# Shaping a nanobody against a bacterial RNA-binding protein

The target, a bacterial RNA-binding protein: MTSENYLSQTRELAGVPVNVTSYKIGDRFYCHVSSVDPGATIARVEAASSAAAETLALGKAAARLSGKRG

The starting nanobody, numbered sequentially: QVQLVESGGGLVQPGGSLRLSCVASGFTSSNYVMNWFRQAPGKEREFVAGVYSEYGYTYYADSVKGRFTVSRDDAKNTVYLQMNSLKPEDTGVYYCKRVDDKSPEPLWGQGTQVTVSS

This is the structural model for those sequences.
């Protein structure tokens, strides 16, 4: 299988700089959210669309970064 | 049939409180976010608060942090938005939005009107 629609962006999430990486393999969509420093994965999801994967990954990452305080 | 139904909106004075409900039905995924958005007349929808399904962890926009609380009742498939210390700028139509790993498109409820007026 070959990955397609690869996109990687740096964002700030809950005061933490993160890399948001999206891609597609076949009919499946993936999104990873990782810290910029030290580069550790915060969240990883698979979903039925690119938008769904990104939204879920960001929500999961936001929850993990700030859930201890809420 | 998948469905989201918001309720609990109304007219309230500044400083008052309301609790909104978002009832989800027909969903099979346990991997989801439920986000609240609001839209004032002439403005775009803006994120308010949300919850990720794992352990019910919540997150908030800066403008509502400390005033609004998201909670869940998993037995009723319901997400709540408790709104305290309401301000006129909180006025708008409040929507719940669900995104899960099985559906390619987000689902929006029909919205519930919140009006904060002195």
């Amino acid at each position: 299988m070959t990955s397609e629609n690869y996109l990687s962006q740096t964002r700030e999430l809950a005061g933490v700089p993160v890399n948001v990486t999206s891609y597609k393999i076949g009919d499946r969509f993936y999104c990873h959210v990782s810290s910029v420093d030290p580069g550790a994965t915060i969240a990883r999801v698979e979903a039925a669309s690119s938008a769904a994967a990104e939204t879920l990954a960001l929500g999961k990452a936001a929850a993990r970064l700030s859930g201890k305080r809420g | 049939q998948v469905q989201l139904v918001e309720s609990g909106g109304g007219l309230v004075q500044p400083g008052g409180s309301l609790r909104l409900s978002c009832v989800a039905s027909g969903f099979t995924s346990s991997n989801y976010v439920m986000n609240w958005f609001r839209q004032a007349p002439g403005k775009e929808r803006e994120f308010v608060a949300g919850v990720y399904s794992e352990y019910g962890y919540t997150y908030y926009a800066d403008s509502v942090k400390g005033r609004f609380t998201v909670s869940r009742d998993d037995a009723k498939n319901t997400v709540y938005l408790q709104m305290n210390s309401l301000k006129p700028e909180d006025t708008g139509v409040y929507y719940c939005k669900r995104v899960d790993d099985k559906s390619p498109e987000p689902l929006w409820g029909q919205g519930t009107q919140v009006t904060v007026s002195s």

The site spans the target's strand V45 to A47, loop A48 and S49, and helix A52 to S66. Initially, the binder's CDR1 and CDR2 loops meet the helix, while CDR3 reaches all three. Every structure and binding outcome here is computed, not measured.

Each round edits the parent sequence, the best binder so far.

## CDR loops across the helix and strand

Problem: Do E to Q at position 54, Y to M at 57 and P to Q at 104 together gain affinity?

Solution: No, predicted affinity drops. Position 54 loses its salt bridge to target R64, and positions 101 and 104 stop packing against target A47 and A48. M57 keeps tyrosine's contacts, and binder S103 gains a hydrogen bond to target S49. No single edit can be blamed.

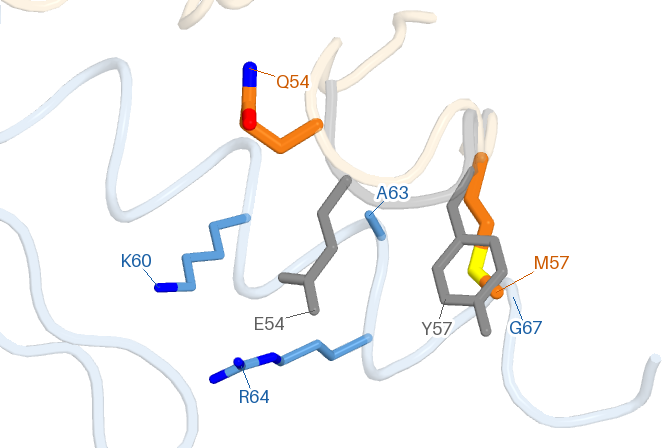
Y to M at 57 and E to Q at 54 near K60, A63, R64 and G67, with old side chains gray, new ones orange and target residues blue. Throughout, dashed lines are the polar contacts of just the one model drawn; the text counts only contacts that most of the models share.

Problem: Does D to G at position 100 make a better binder?

Solution: No, a far poorer one is predicted, with no reliable docking. D100 only grazes target A52 and L56, so contacts explain little. Perhaps it holds CDR3 in a shape that flexible glycine cannot.

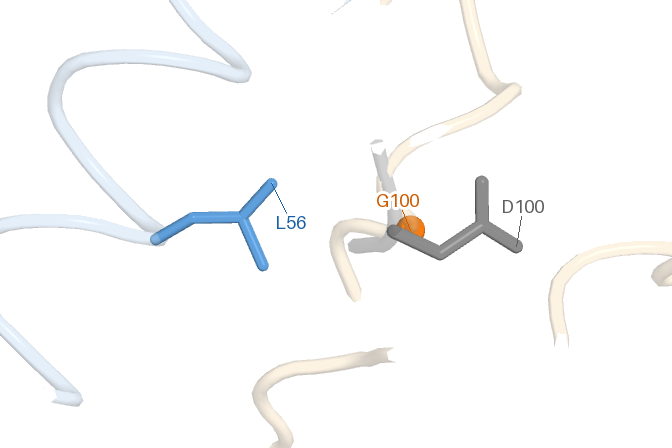
D to G at 100, beside target L56.

Problem: Could D to E at position 101 boost binding?

Solution: No, predicted binding stays level, and the parent stands. Both acids pack against target A47 and form a backbone-to-backbone hydrogen bond with A48. Elsewhere, binder V33 trades target L56 for T55, Y57 gains helix contacts and Y59 loses some.

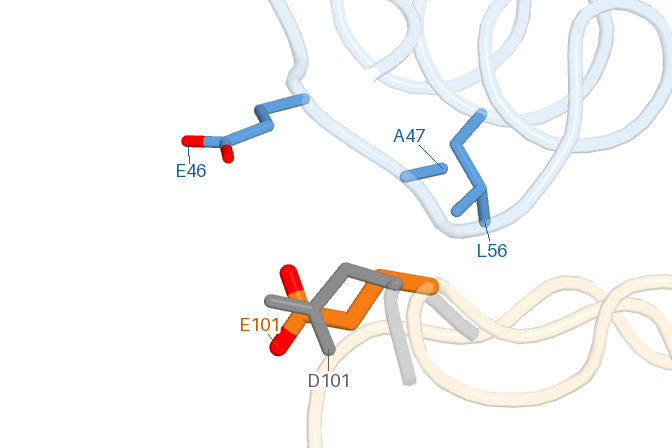
D to E at 101, with target E46, A47 and L56.

Problem: Would a variant with D to T at position 101 outcompete the parent sequence?

Solution: No, it is predicted to lose badly. Aspartate's contacts with target A47 and A48 give way to an uncertain placement. Threonine branches right beside the backbone, which may hinder that close approach.

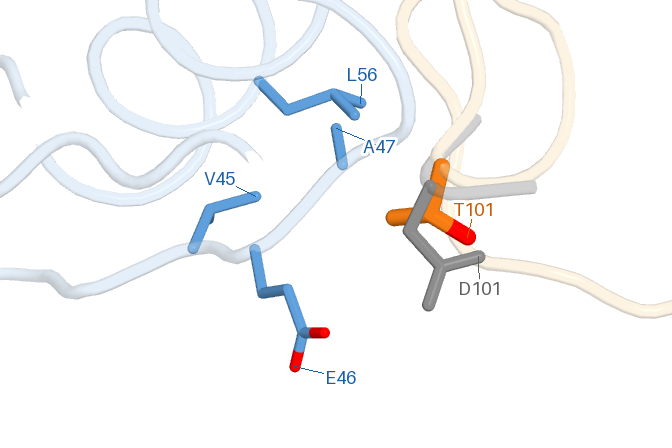
D to T at 101, with target V45, E46, A47 and L56.

Problem: If we change Y to Q at position 32, Y to G at 52 and T to S at 58, do we lose affinity?

Solution: Yes, predicted affinity falls, and the binding geometry becomes doubtful. Positions 32 and 58 hardly meet the target, whereas Y52 lies against target G59 and K60. Losing that ring is a plausible but unisolated cause.

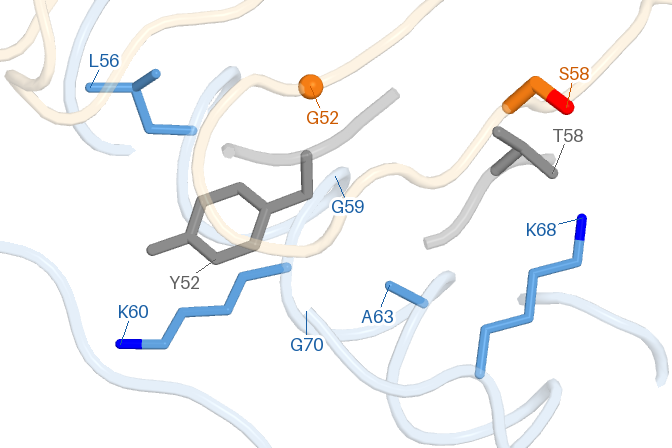
Y to G at 52 and T to S at 58, near target L56, G59, K60, A63, K68 and G70.

Problem: D to Y at position 101: keep or toss?

Solution: Toss; predicted binding worsens sharply, leaving no trustworthy arrangement. A bulky ring may not fit where aspartate nestles against target A47.

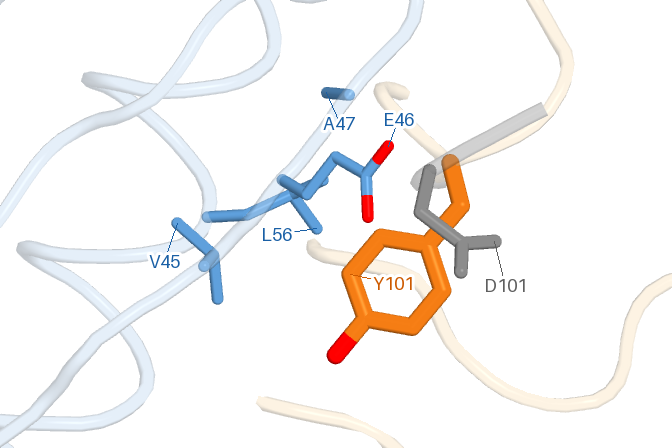
D to Y at 101, with target V45, E46, A47 and L56.

Problem: Do N to D at position 31, Y to E at 52 and D to Y at 101 raise affinity?

Solution: No, predicted affinity plunges, and docking is unresolved. N31 only brushes target L56, while glutamate removes the ring that covers G59 and K60. Y101 alone already fares very poorly, so we learn little about the new acids.

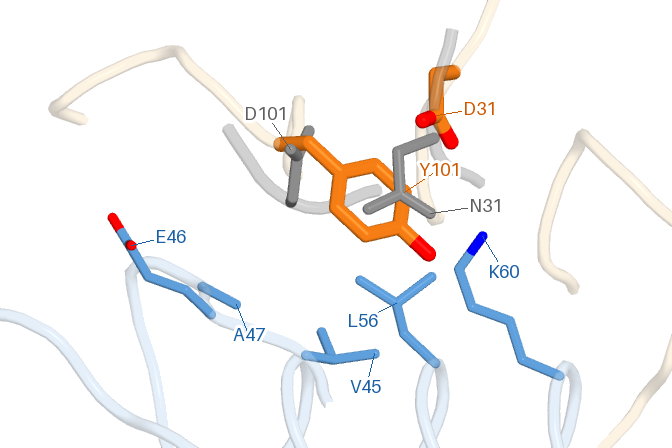
D to Y at 101 and N to D at 31, near target V45, E46, A47, L56 and K60.

## CDR3 beside the target's loop

Problem: Is the binder better with P to M at position 104?

Solution: No, it is predicted to be poorer, with its placement uncertain. P104 rests on target A48, and its backbone hydrogen-bonds to S49. Methionine is also hydrophobic but lacks the rigid ring that may position this backbone.

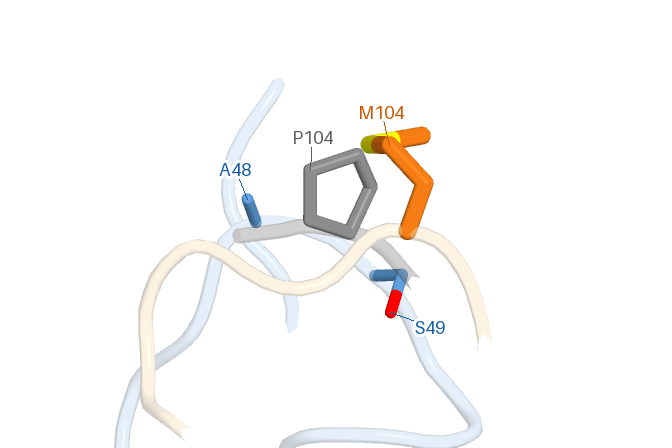
P to M at 104, beside target A48 and S49.

Problem: Could P to D at position 104 strengthen binding?

Solution: No, predicted binding weakens, again without dependable docking. Neither a greasy nor a charged side chain replaces proline against target A48, suggesting that its shape matters.

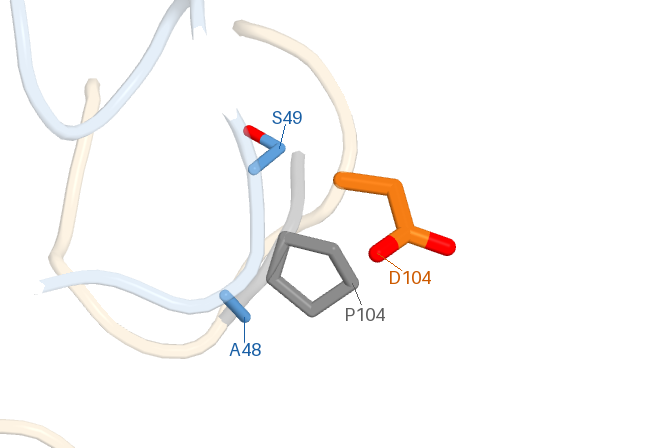
P to D at 104, beside target A48 and S49.

Problem: Would S to L at position 103 outcompete the parent sequence?

Solution: Yes, the prediction says it would, and it becomes the parent. Serine skims target A48 and A52; leucine adds only a faint touch on S49. Binder V33 gains target T55 and Y57 gains A62 and S66, while Y59 loses G59 and A63. Similar shifts brought no benefit with E101, so contacts leave this gain unexplained.

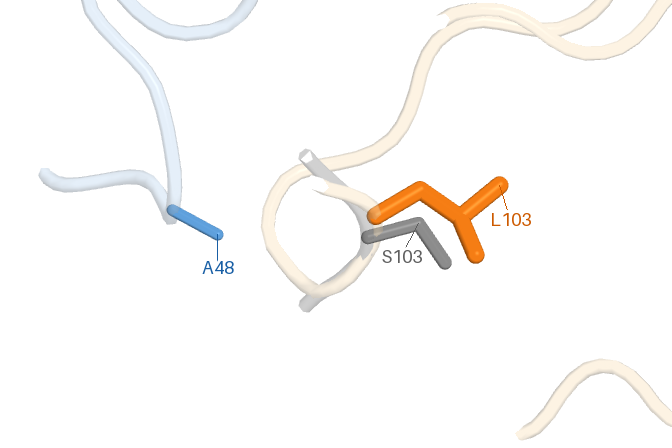
S to L at 103, beside target A48.

## CDR1 and CDR2 along the helix

Problem: If we change Y to F at position 52, do we lose affinity?

Solution: Yes, predicted affinity falls. Both rings pack against target L56, G59 and K60, so the contacts do not reveal why removing the hydroxyl hurts.

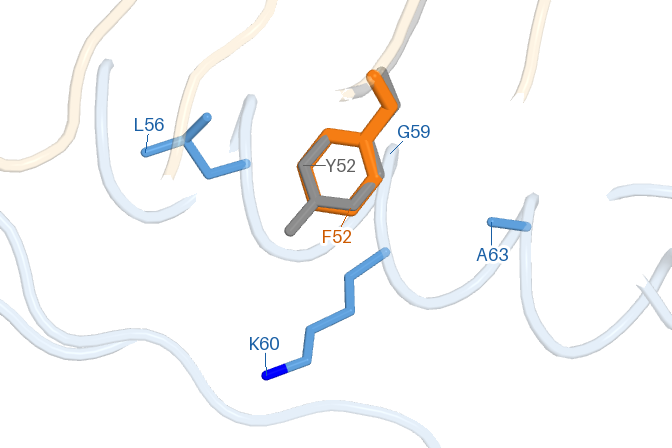
Y to F at 52, over target L56, G59, K60 and A63.

Problem: N to L at position 31, V to L at 33 and Y to F at 52: keep or toss?

Solution: Keep; predicted binding improves, and all three join the parent. L31 packs against target V45, which asparagine only brushed. L33 retains T55 and L56, and F52 keeps the ring's contacts. Since F52 alone is unfavorable, added hydrophobic packing by the leucines probably helps, though their shares cannot be separated.

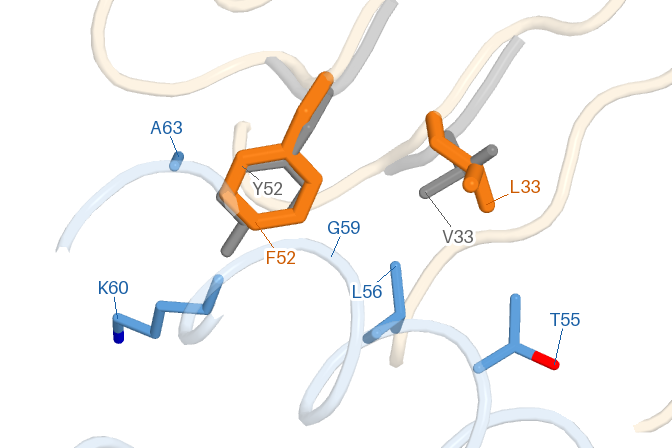
Y to F at 52 and V to L at 33, over target T55, L56, G59, K60 and A63.

Problem: Do E to Y at position 54, D to K at 100 and K to A at 102 gain affinity?

Solution: No, predicted affinity falls steeply, with no convincing complex. In this parent E54 pairs with target K60, a salt bridge tyrosine cannot make. Positions 100 and 102 have only glancing contacts, but reversing the charge at sensitive position 100 could also contribute.

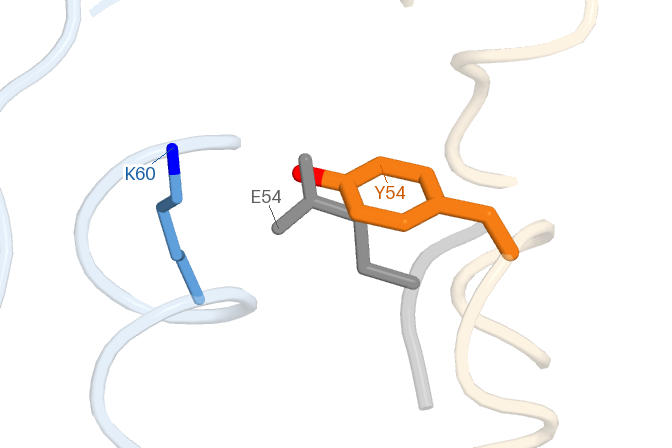
E to Y at 54 near target K60, with the variant overlaid on the parent's pose.

Problem: Do L to T at position 33, Y to F at 57 and K to S at 102 make a better binder?

Solution: No, a much poorer one is predicted. Smaller, polar T33 withdraws from target T55 and L56, and binder Y55 stops packing against target R64. F57 retains A62, A63 and S66 and adds K68, while position 102 still just grazes A48. The lost packing may outweigh the addition.

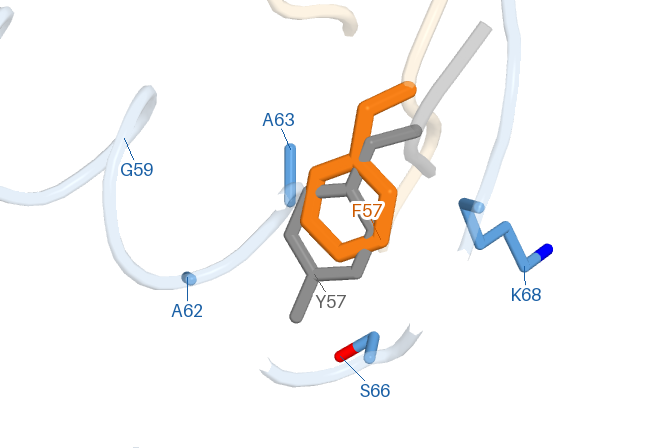
Y to F at 57, along target G59, A62, A63, S66 and K68.

Problem: Could L to Y at position 31, L to N at 33 and D to N at 100 boost binding?

Solution: No, predicted binding drops greatly, and placement is unreliable. The leucines covering target V45, T55 and L56 are gone, as is the charge at 100. Any of these changes could be responsible.

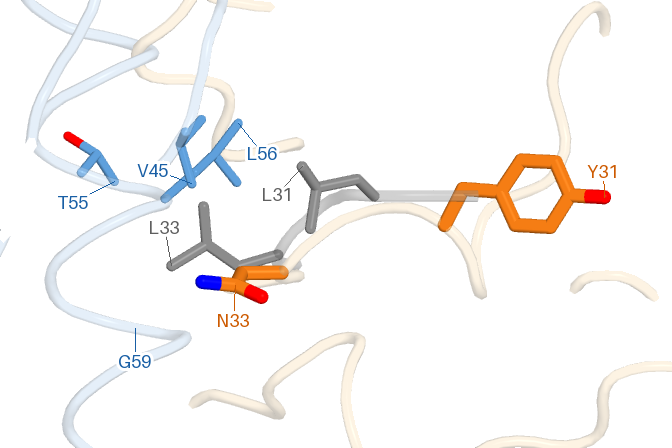
L to N at 33 and L to Y at 31 near target V45, T55, L56 and G59, overlaid on the parent's pose.

## Where the strand meets the helix

Problem: Would D to Q at position 101 outcompete the parent sequence?

Solution: Yes, it is predicted to, and Q101 is carried forward. It preserves the contacts with target A47 and A48 and adds a hydrogen bond to the backbone of E46. Glutamine offers glutamate's reach plus an amide that can donate a hydrogen bond, which may explain the gain.

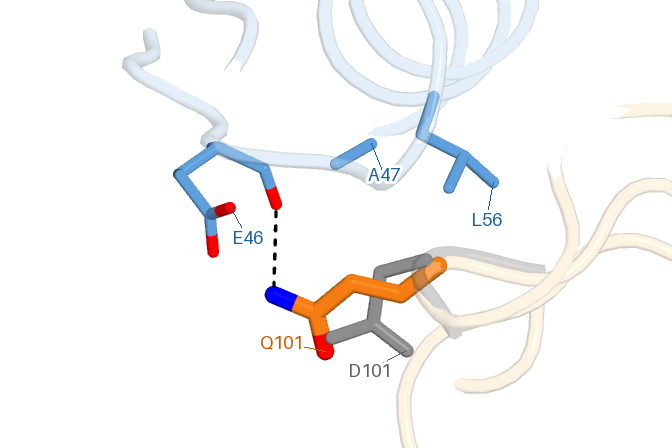
D to Q at 101, with target E46, A47 and L56.

Problem: If we change L to I at position 31, Y to G at 32 and E to H at 54, do we lose affinity?

Solution: Yes, predicted affinity falls heavily. L31 packs against target V45 and L56, but I31 merely skims L56, as position 32 does before and after. H54 loses the salt bridge to target K60. Both the packing and the charge pair may matter.

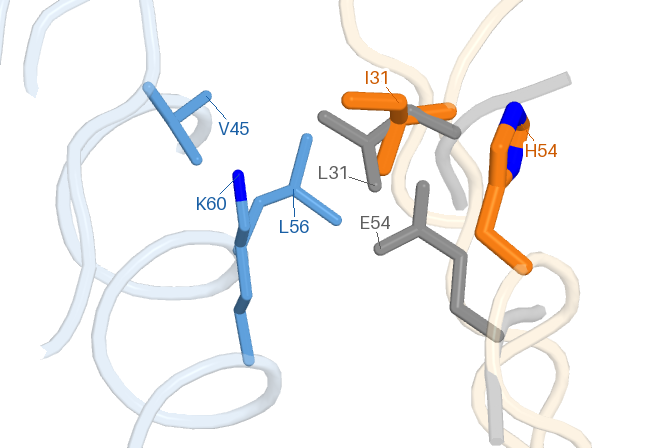
L to I at 31 and E to H at 54, near target V45, L56 and K60.

Problem: Y to S at position 32, Y to R at 55 and Q to I at 101: keep or toss?

Solution: Toss; predicted binding is far worse. I101 packs against target A47 and L56 but loses the hydrogen bonds to E46 and A48. R55 keeps tyrosine's packing on target A63 and R64 without its hydrogen bond to R64, and binder E54 loses its salt bridge. Position 32 remains peripheral. Packing apparently cannot replace these polar links.

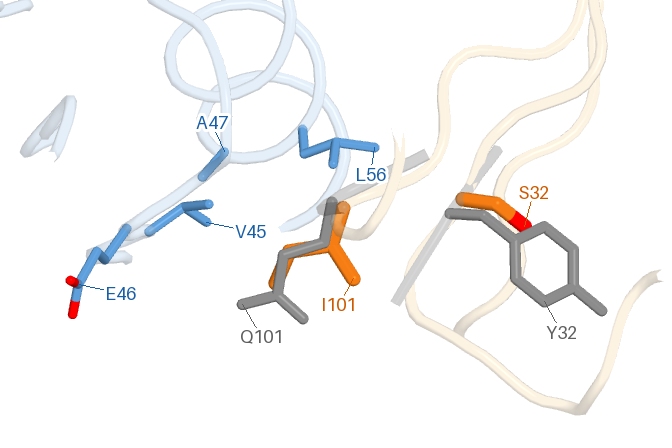
Q to I at 101 and Y to S at 32, near target V45, E46, A47 and L56.

Problem: Is D to Y at position 100 a gain-of-affinity edit?

Solution: No, predicted affinity collapses, and docking is uncertain. Aspartate's light touch on target A52 and L56 cannot explain this. With glycine also poor here, a role in shaping CDR3 seems plausible.

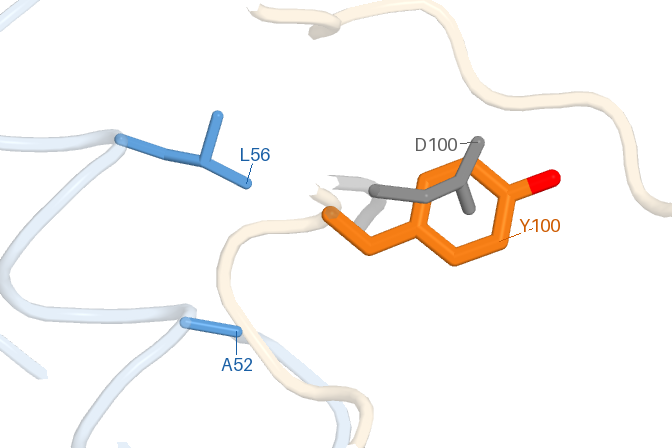
D to Y at 100 near target A52 and L56, overlaid on the parent's pose.

## What this target wants

The best design carries L31, L33, F52, Q101 and L103. It is predicted to bind far better than the start, with a confidently modelled interface.

Its sequence: QVQLVESGGGLVQPGGSLRLSCVASGFTSSLYLMNWFRQAPGKEREFVAGVFSEYGYTYYADSVKGRFTVSRDDAKNTVYLQMNSLKPEDTGVYYCKRVDQKLPEPLWGQGTQVTVSS

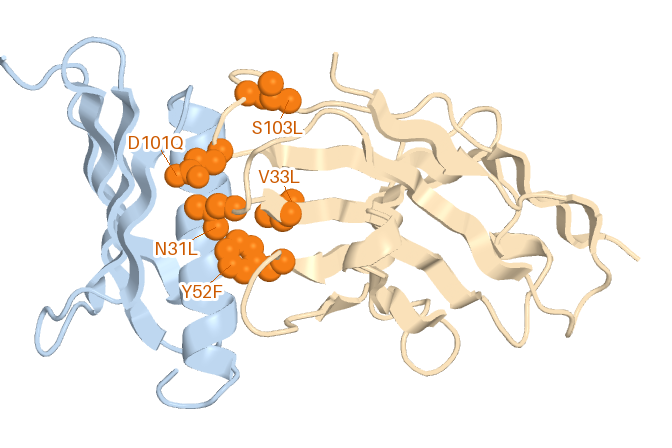
The final complex, with the target pale blue, the binder pale orange and changed side chains as orange spheres.

The predictions favor hydrophobic cover for target V45, A52, T55 and L56, supplied by binder L31, L33 and V99. Further along the helix, they favor a ring at binder position 52 over target G59 and K60, an acid at 54 pairing with K60, and tyrosines at 55 and 57 around A63, with Y55 hydrogen-bonding to R64. F52 is supported only alongside the two leucines.

At the strand and loop, they favor a slim polar side chain at binder position 101, preferably glutamine, with leucine at 103 and proline at 104. They argue against rings or branching beside the backbone at 101, small polar residues at 33, and replacing D100, however little it touches the target.